# Fitting a minibinder to RimM

How does a helical binder cover a patch of greasy side chains while accommodating the charges around it? That is the problem posed by this site on ribosome maturation factor RimM from Alphaproteobacteria, where strands bearing leucine, valine and isoleucine lie beside loops rich in glycine and acidic residues.

The target sequence: MAVKNERVCVGQIGAPHGVRGLVMVRSFTEIPEDIAAYGALTTEDGTELSLELKGAKKSGLIAAIAGIGSREAADLLKGAKLYVERSRLPETEEGEYYHTDLIGIEARDSEGRALGRVVAVHDFGAGDLIEIDPGTGKTVLIPFTKESVPLVDIAGAHMIIEPAPDDFPDAPVETP

The starting binder, 70 residues long: SALARAKRLADAGDYREMFIEYAENYVTRPPSAEEEAYFESVLKRLGSYRAKAFQMVREGVRRKRERLAR

A model of the two together, with the target as the first chain:
């Protein structure tokens, strides 16, 4: 089966928690609890699962799975990756985007001139930075904020960057 | 030293590498006063996007360092 561009992996089932069928769940979403807000999830083989959050630990979430009521049944699900159809992902608030959606799209200035392509997204702990390759091999990191990136069009495979692109491509700045 | 390498990277225009190495070098200790003065001078010379990006790296590293020191 080909890679499923229409489904997004949002988490993975871990070890059973207790004897009543609860499991640990590792969430890959930005807000971990959102994994339970998407409705039905599917495993890699297409089995539908529904989660109900029961608690959280530093290492992950604790969830019940509909129809799973024993440790033995829960153990059979250990390691299963959980997917949601991309169409079911909520519209991001204030320009938030899933990182995989950004890779490969074209960055343009406000006049429509191509500046390069997104090759990575980085989070150093205070928000996302977008790494853009202008085609020279020396990439540029741009803040991923509404002010610096006012438009992202995933379906059109491009984004608009402001303020002006005079930082692209940069020569070495003066040394102190 | 970390400072000498940061200067070489900035001189070569390799700011991506400098920012990444900043994040690696200063997560466990803050920059010295000399290092801080240098990075402030770099910040003042950068274009607006790169200056913002560097500030975000520095702030993110500071937050991570404080969390690890708990």

Every structure here is computed, and every statement about binding rests on a prediction about the interface rather than on a measurement. Each step mutates the running best and is compared with it.

## Step 1: R50K/A53I

What happens when helix 4 of the binder takes R50K/A53I?

Prediction: The pair is expected to weaken binding. Binder Arg50 starts out grazing target Val140 and Asp167, while Ala53 rests against target Leu129, Leu141 and Pro143. The variant cannot be placed reliably. A branched isoleucine may crowd that patch, but the two mutations are not separated here.

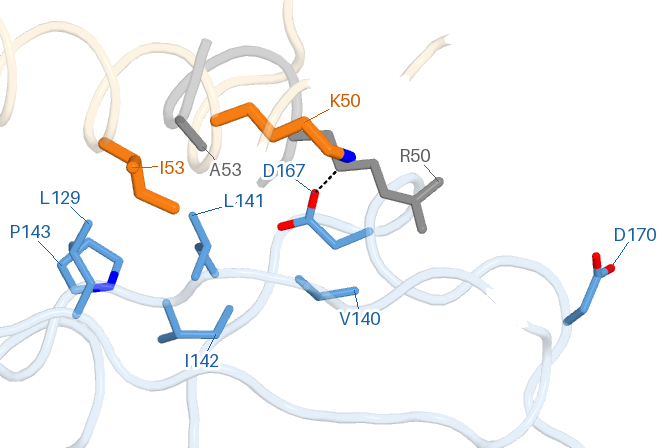
R50K/A53I near target Leu129, Val140, Leu141, Pro143 and Asp167, with old side chains gray, new ones orange and target residues blue. Here and below, any dashes link polar atoms that lie close in one sampled model; only those that persist from model to model count as bonds in the text.

## Step 2: D14K

What does reversing a charge in a binder loop with D14K do?

Prediction: Modelled binding stays about the same. Binder Asp14 forms a salt bridge with target Lys138, whereas lysine finds no steady partner. A new bridge between binder Arg50 and target Asp167 may compensate. The starting design remains the running best.

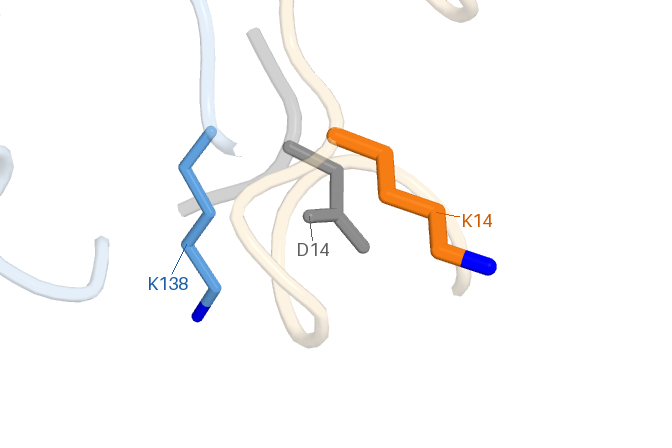
D14K beside target Lys138.

## Step 3: G60F

How does an aromatic ring, added to helix 4 by G60F, fare?

Prediction: G60F is predicted to weaken binding. Binder Gly60 lightly brushes the target loop of Phe124, Gly125 and Ala126. With phenylalanine, no dependable arrangement emerges, which suggests too little room for a ring.

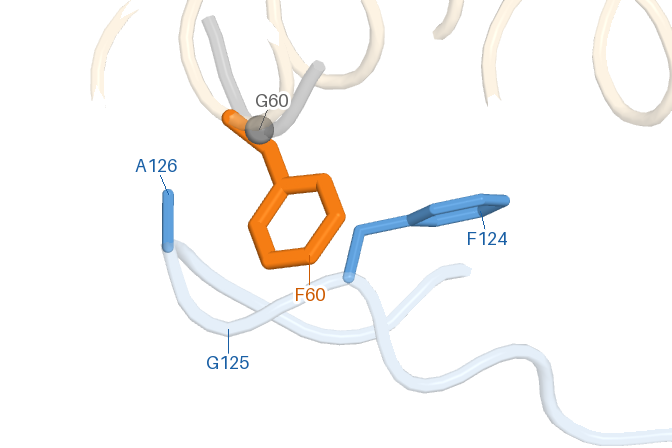
G60F by target Phe124, Gly125 and Ala126.

## Step 4: A53T

What about A53T on its own?

Prediction: Weaker binding is expected. The binder's alanine meets target Leu129, Leu141 and Pro143, while threonine leaves the binder's placement uncertain. Its extra branch and hydroxyl probably suit this close, nonpolar contact poorly.

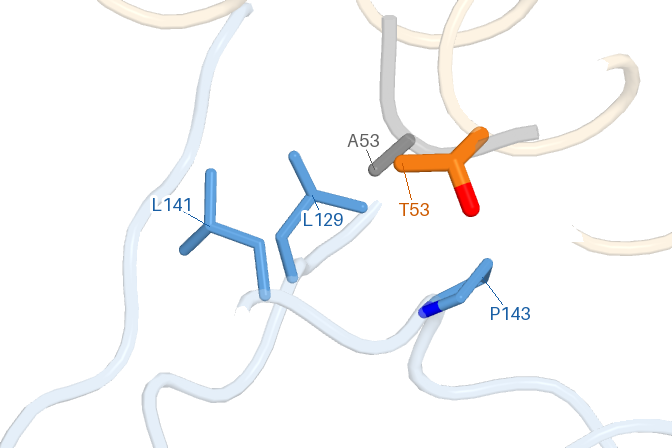
A53T among target Leu129, Leu141 and Pro143.

## Step 5: M18L/Y49F

What follows from M18L/Y49F, in helices 2 and 4?

Prediction: Together they are predicted to strengthen binding, and both enter the running best. Binder position 18 has no steady target contact before or after. Binder Tyr49 lies against target Ile142, Pro143, Ser148, Ile161 and Pro163, and hydrogen-bonds to the backbone of Glu162 and Pro163.

Phenylalanine gives up those bonds and settles against target Ile142, Glu147, Ser148, Glu162, Pro163 and Asp167. The ring may sit better without its hydroxyl, although neither mutation can be credited alone.

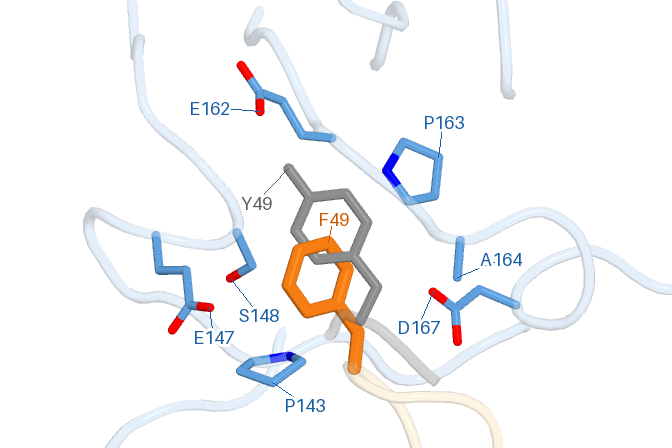
Y49F with target Pro143, Glu147, Ser148, Glu162, Pro163 and Asp167.

## Step 6: E24R

How does the charge reversal E24R in helix 2 play out?

Prediction: It weakens computed binding. Neither residue holds a steady contact with the target, and binder Ala53 even gains packing against target Leu141, so the contacts do not explain the result.

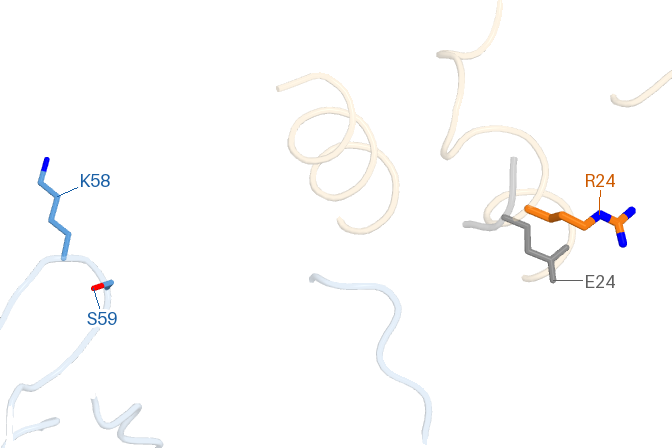
E24R with target Lys58 and Ser59.

## Step 7: R50Y/K52P

What if helix 4 receives R50Y/K52P?

Prediction: Binding is predicted to weaken sharply. In the running best, binder Arg50 touches target Val140 and Pro169 and hydrogen-bonds with Asp167. Binder Lys52 leans on target Pro143 and forms a salt bridge with Glu147. The variant has no trustworthy placement. Proline, lacking a backbone amide hydrogen, may disrupt the helix, though tyrosine could also contribute.

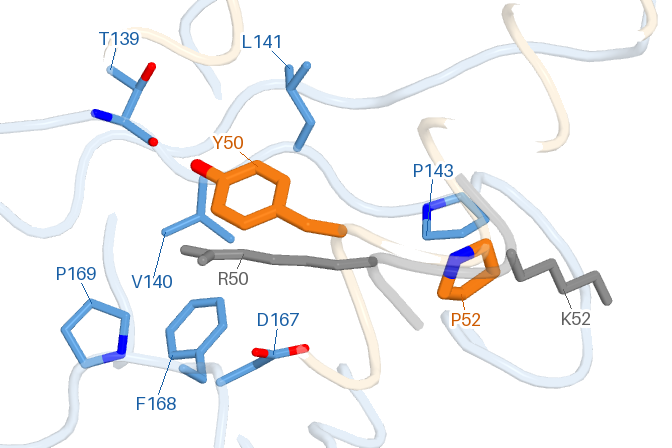
R50Y/K52P near target Val140, Pro143, Asp167 and Pro169.

## Step 8: M56K

What comes of exchanging one long side chain for another with M56K?

Prediction: A large loss of binding is expected. From helix 4, binder Met56 reaches target Gly127, Leu129 and Pro143. With lysine the complex is poorly defined, plausibly because burying a charge against nonpolar groups is costly.

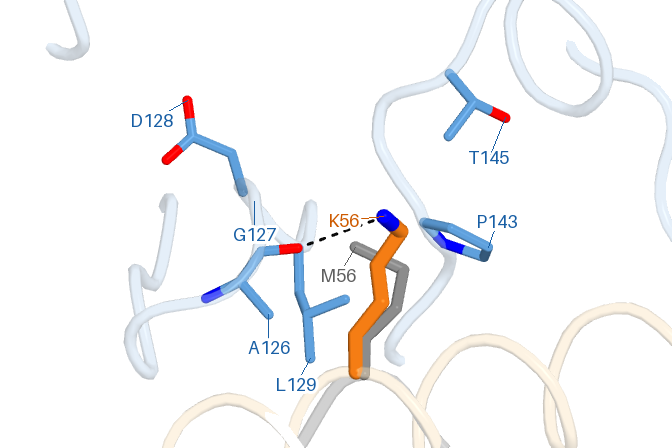
M56K near target Gly127, Asp128, Leu129 and Pro143.

## Step 9: E24D

Does shortening an acidic side chain with E24D matter?

Prediction: Computed binding is essentially unchanged, and the running best keeps Glu24. Aspartate likewise has no lasting target contact. Taken with E24R, this hints that charge matters more than length here.

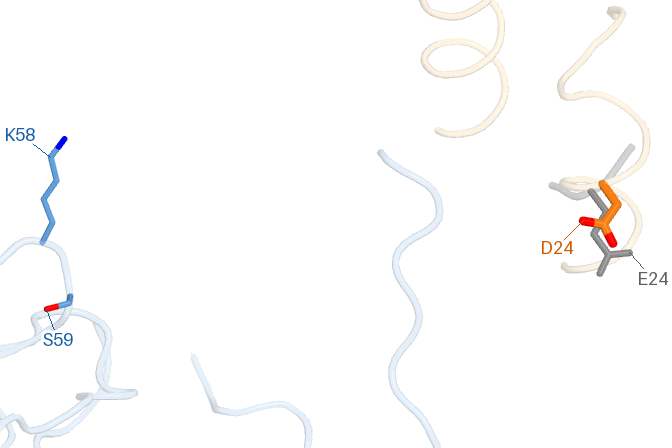
E24D with target Lys58 and Ser59.

## Step 10: R63S

What is the effect of R63S, farther along helix 4?

Prediction: This mutation is predicted to weaken binding. Binder Arg63 hydrogen-bonds to the backbone of target Gly125. Serine makes no steady contact, presumably because it is too short to reach.

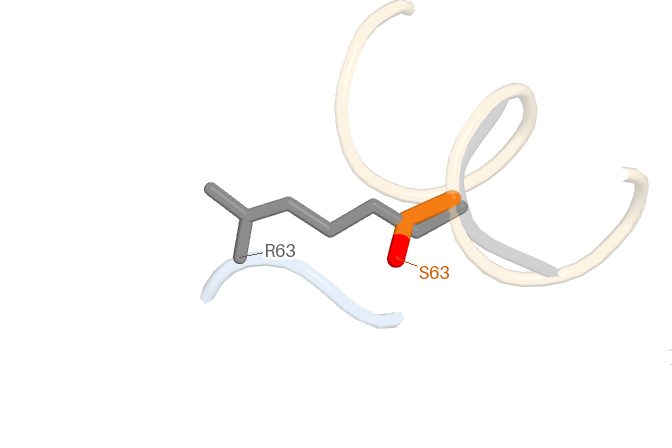
R63S, with the old binder laid onto the new pose and no target residue close enough to draw.

## Step 11: R63Y

And what about R63Y at the same position?

Prediction: Modelled binding weakens here too. Tyrosine only skims target Gly125, and binder Glu59 loses its packing against target Ala126. Both replacements forfeit arginine's hydrogen bond, suggesting that a long, flexible donor is useful.

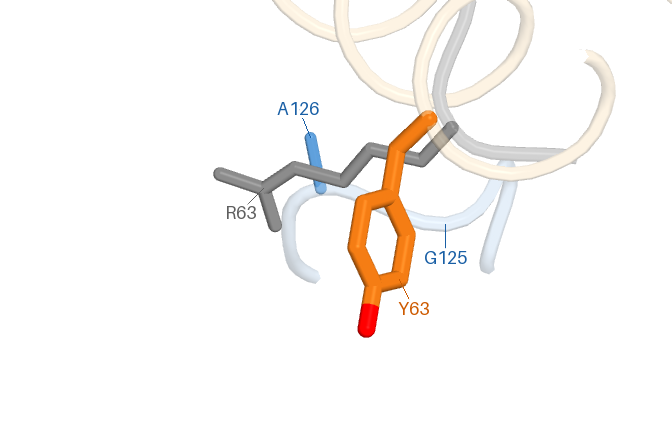
R63Y beside target Gly125 and Ala126.

## Step 12: F19W

How does the site respond to a larger ring on helix 2, F19W?

Prediction: Tryptophan is expected to weaken binding. Both it and the binder's original Phe19 lie against target Leu141. The contacts offer no clear cause, though the larger ring may fit less comfortably.

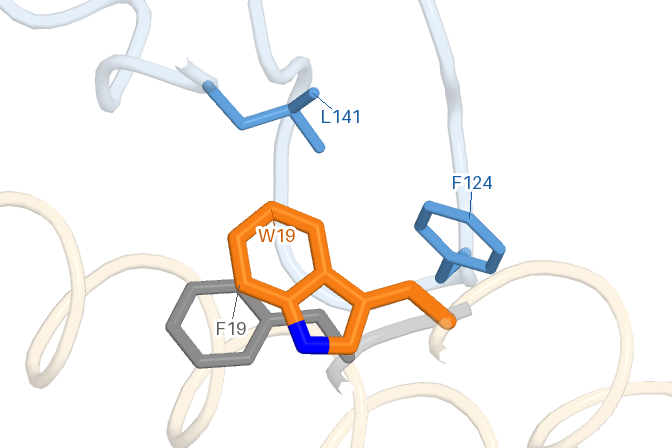
F19W with target Phe124 and Leu141.

## Step 13: M56L

What does the nonpolar exchange M56L bring?

Prediction: The expected result is weaker binding. Leucine keeps target Leu129 and picks up Ala126, but loses methionine's contacts with Gly127 and Pro143. Binder Ala53 also loses target Pro143. Alongside M56K, this suggests that both methionine's unbranched reach and its nonpolar character count.

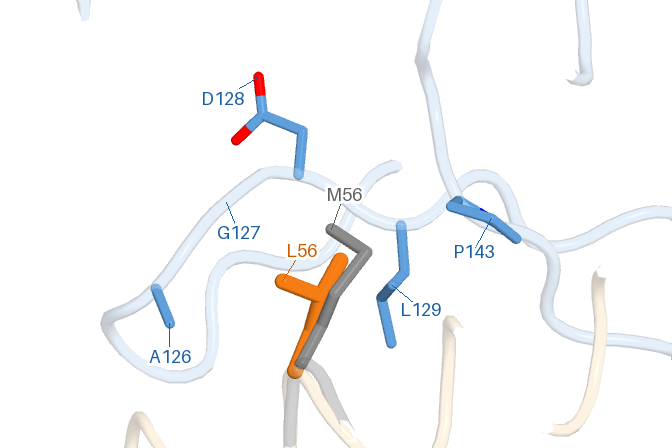
M56L near target Ala126, Gly127, Leu129 and Pro143.

## Step 14: A53K

Where does A53K lead?

Prediction: It is predicted to weaken binding greatly. Binder Ala53 now sits against target Leu129 and Pro143, and the lysine variant finds no convincing fit. Every replacement tried here is larger than alanine, so crowding is a likely theme, perhaps compounded by charge.

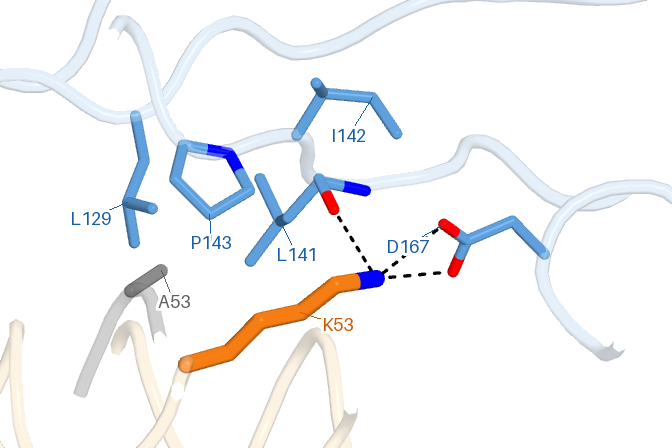
A53K among target Leu129, Leu141, Pro143 and Asp167.

## Step 15: A23I

What happens when A23I adds hydrophobic bulk to helix 2?

Prediction: Computed binding becomes much weaker. Binder Ala23 rests against target Phe124, whereas the isoleucine variant cannot be positioned with confidence. A methyl group may be all that fits between helix and ring.

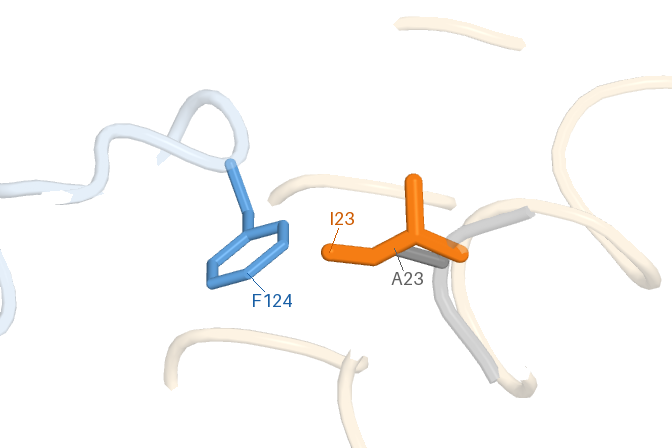
A23I beside target Phe124, with the variant laid onto the earlier design's pose.

## Step 16: R50M

What does removing a charge from helix 4 with R50M do?

Prediction: R50M is predicted to strengthen binding and joins the running best. Methionine gives up arginine's hydrogen bonds with target Asp167 and its contact with Pro169, keeps Val140 and adds Leu141. Binder Phe49 gains target Phe168, while binder Ala53 trades target Pro143 for Leu141. Covering the nonpolar strand seems to outweigh the lost polar contacts.

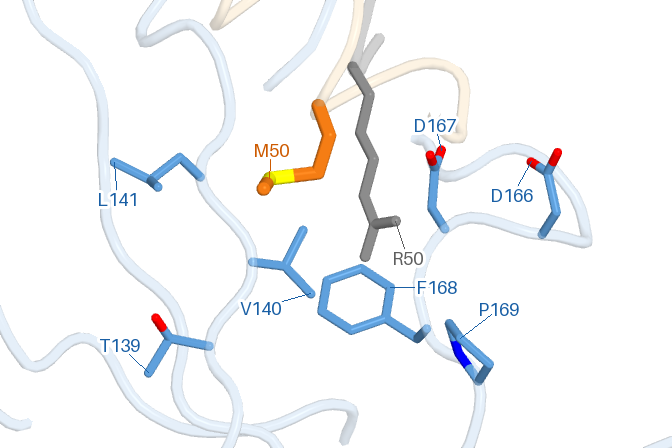
R50M near target Val140, Leu141, Asp167, Phe168 and Pro169.

## Step 17: R16L

How does R16L in helix 2 turn out?

Prediction: Stronger binding is expected, and the mutation is carried forward. Binder Arg16 packs against target Glu131 and forms a salt bridge with it. Leucine instead meets target Leu141, as binder Phe19, Met50 and Ala53 do. Extending this cluster may be worth more than an ion pair that competes with water.

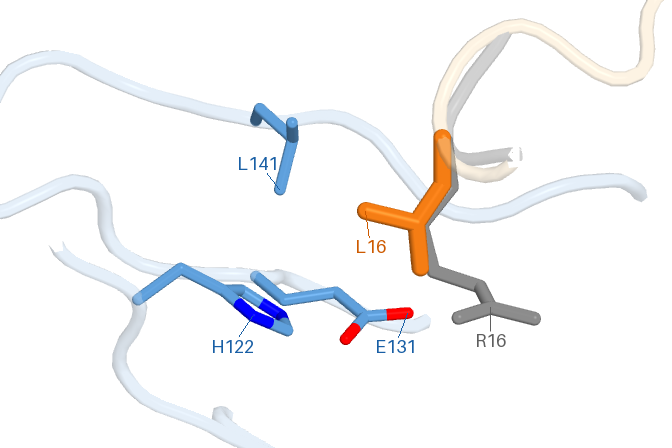
R16L with target His122, Glu131 and Leu141, the old binder laid onto the new pose.

## The resulting design: R16L/M18L/Y49F/R50M

The overall best carries R16L/M18L/Y49F/R50M. Its interface is modelled with confidence, and its predicted binding is far stronger than that of the starting design.

Its sequence: SALARAKRLADAGDYLELFIEYAENYVTRPPSAEEEAYFESVLKRLGSFMAKAFQMVREGVRRKRERLAR

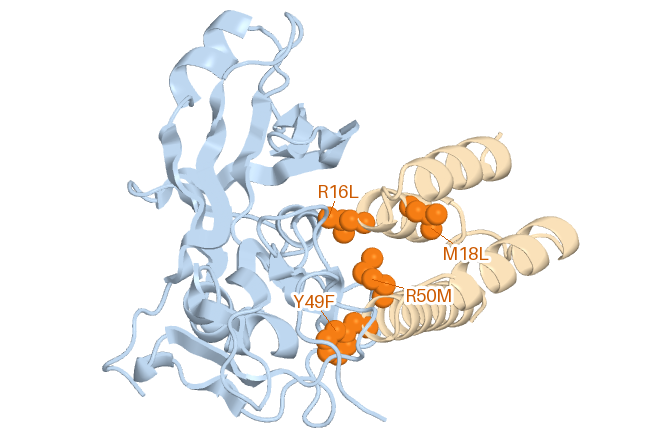
The whole final complex, with the target pale blue, the binder pale orange and the side chains of R16L/M18L/Y49F/R50M as orange spheres.

## What does RimM want from a binder?

The predictions favor nonpolar coverage from helices 2 and 4. Binder Leu16, Phe19 and Met50 gather around target Leu141, and flexible Met56 spans target Gly127, Leu129 and Pro143. Binder Phe49 lies among target Ile142, Ile161, Pro163 and Phe168, although its benefit is seen only together with M18L.

Where the chains approach closely, the predictions favor the small residues already at binder Ala23, Ala53 and Gly60. Binder Ile20 and Val57, never varied, join Ala23 against target Phe124. Toward the edges, the binder does best with arginine at 63 and an acid at 24, though neither shows a steady contact in the final model, while its Asp14 salt bridge appears dispensable.

The changes to avoid, by these predictions, are added bulk at the small positions, a larger ring at 19, lysine or leucine at 56, and probably proline within helix 4.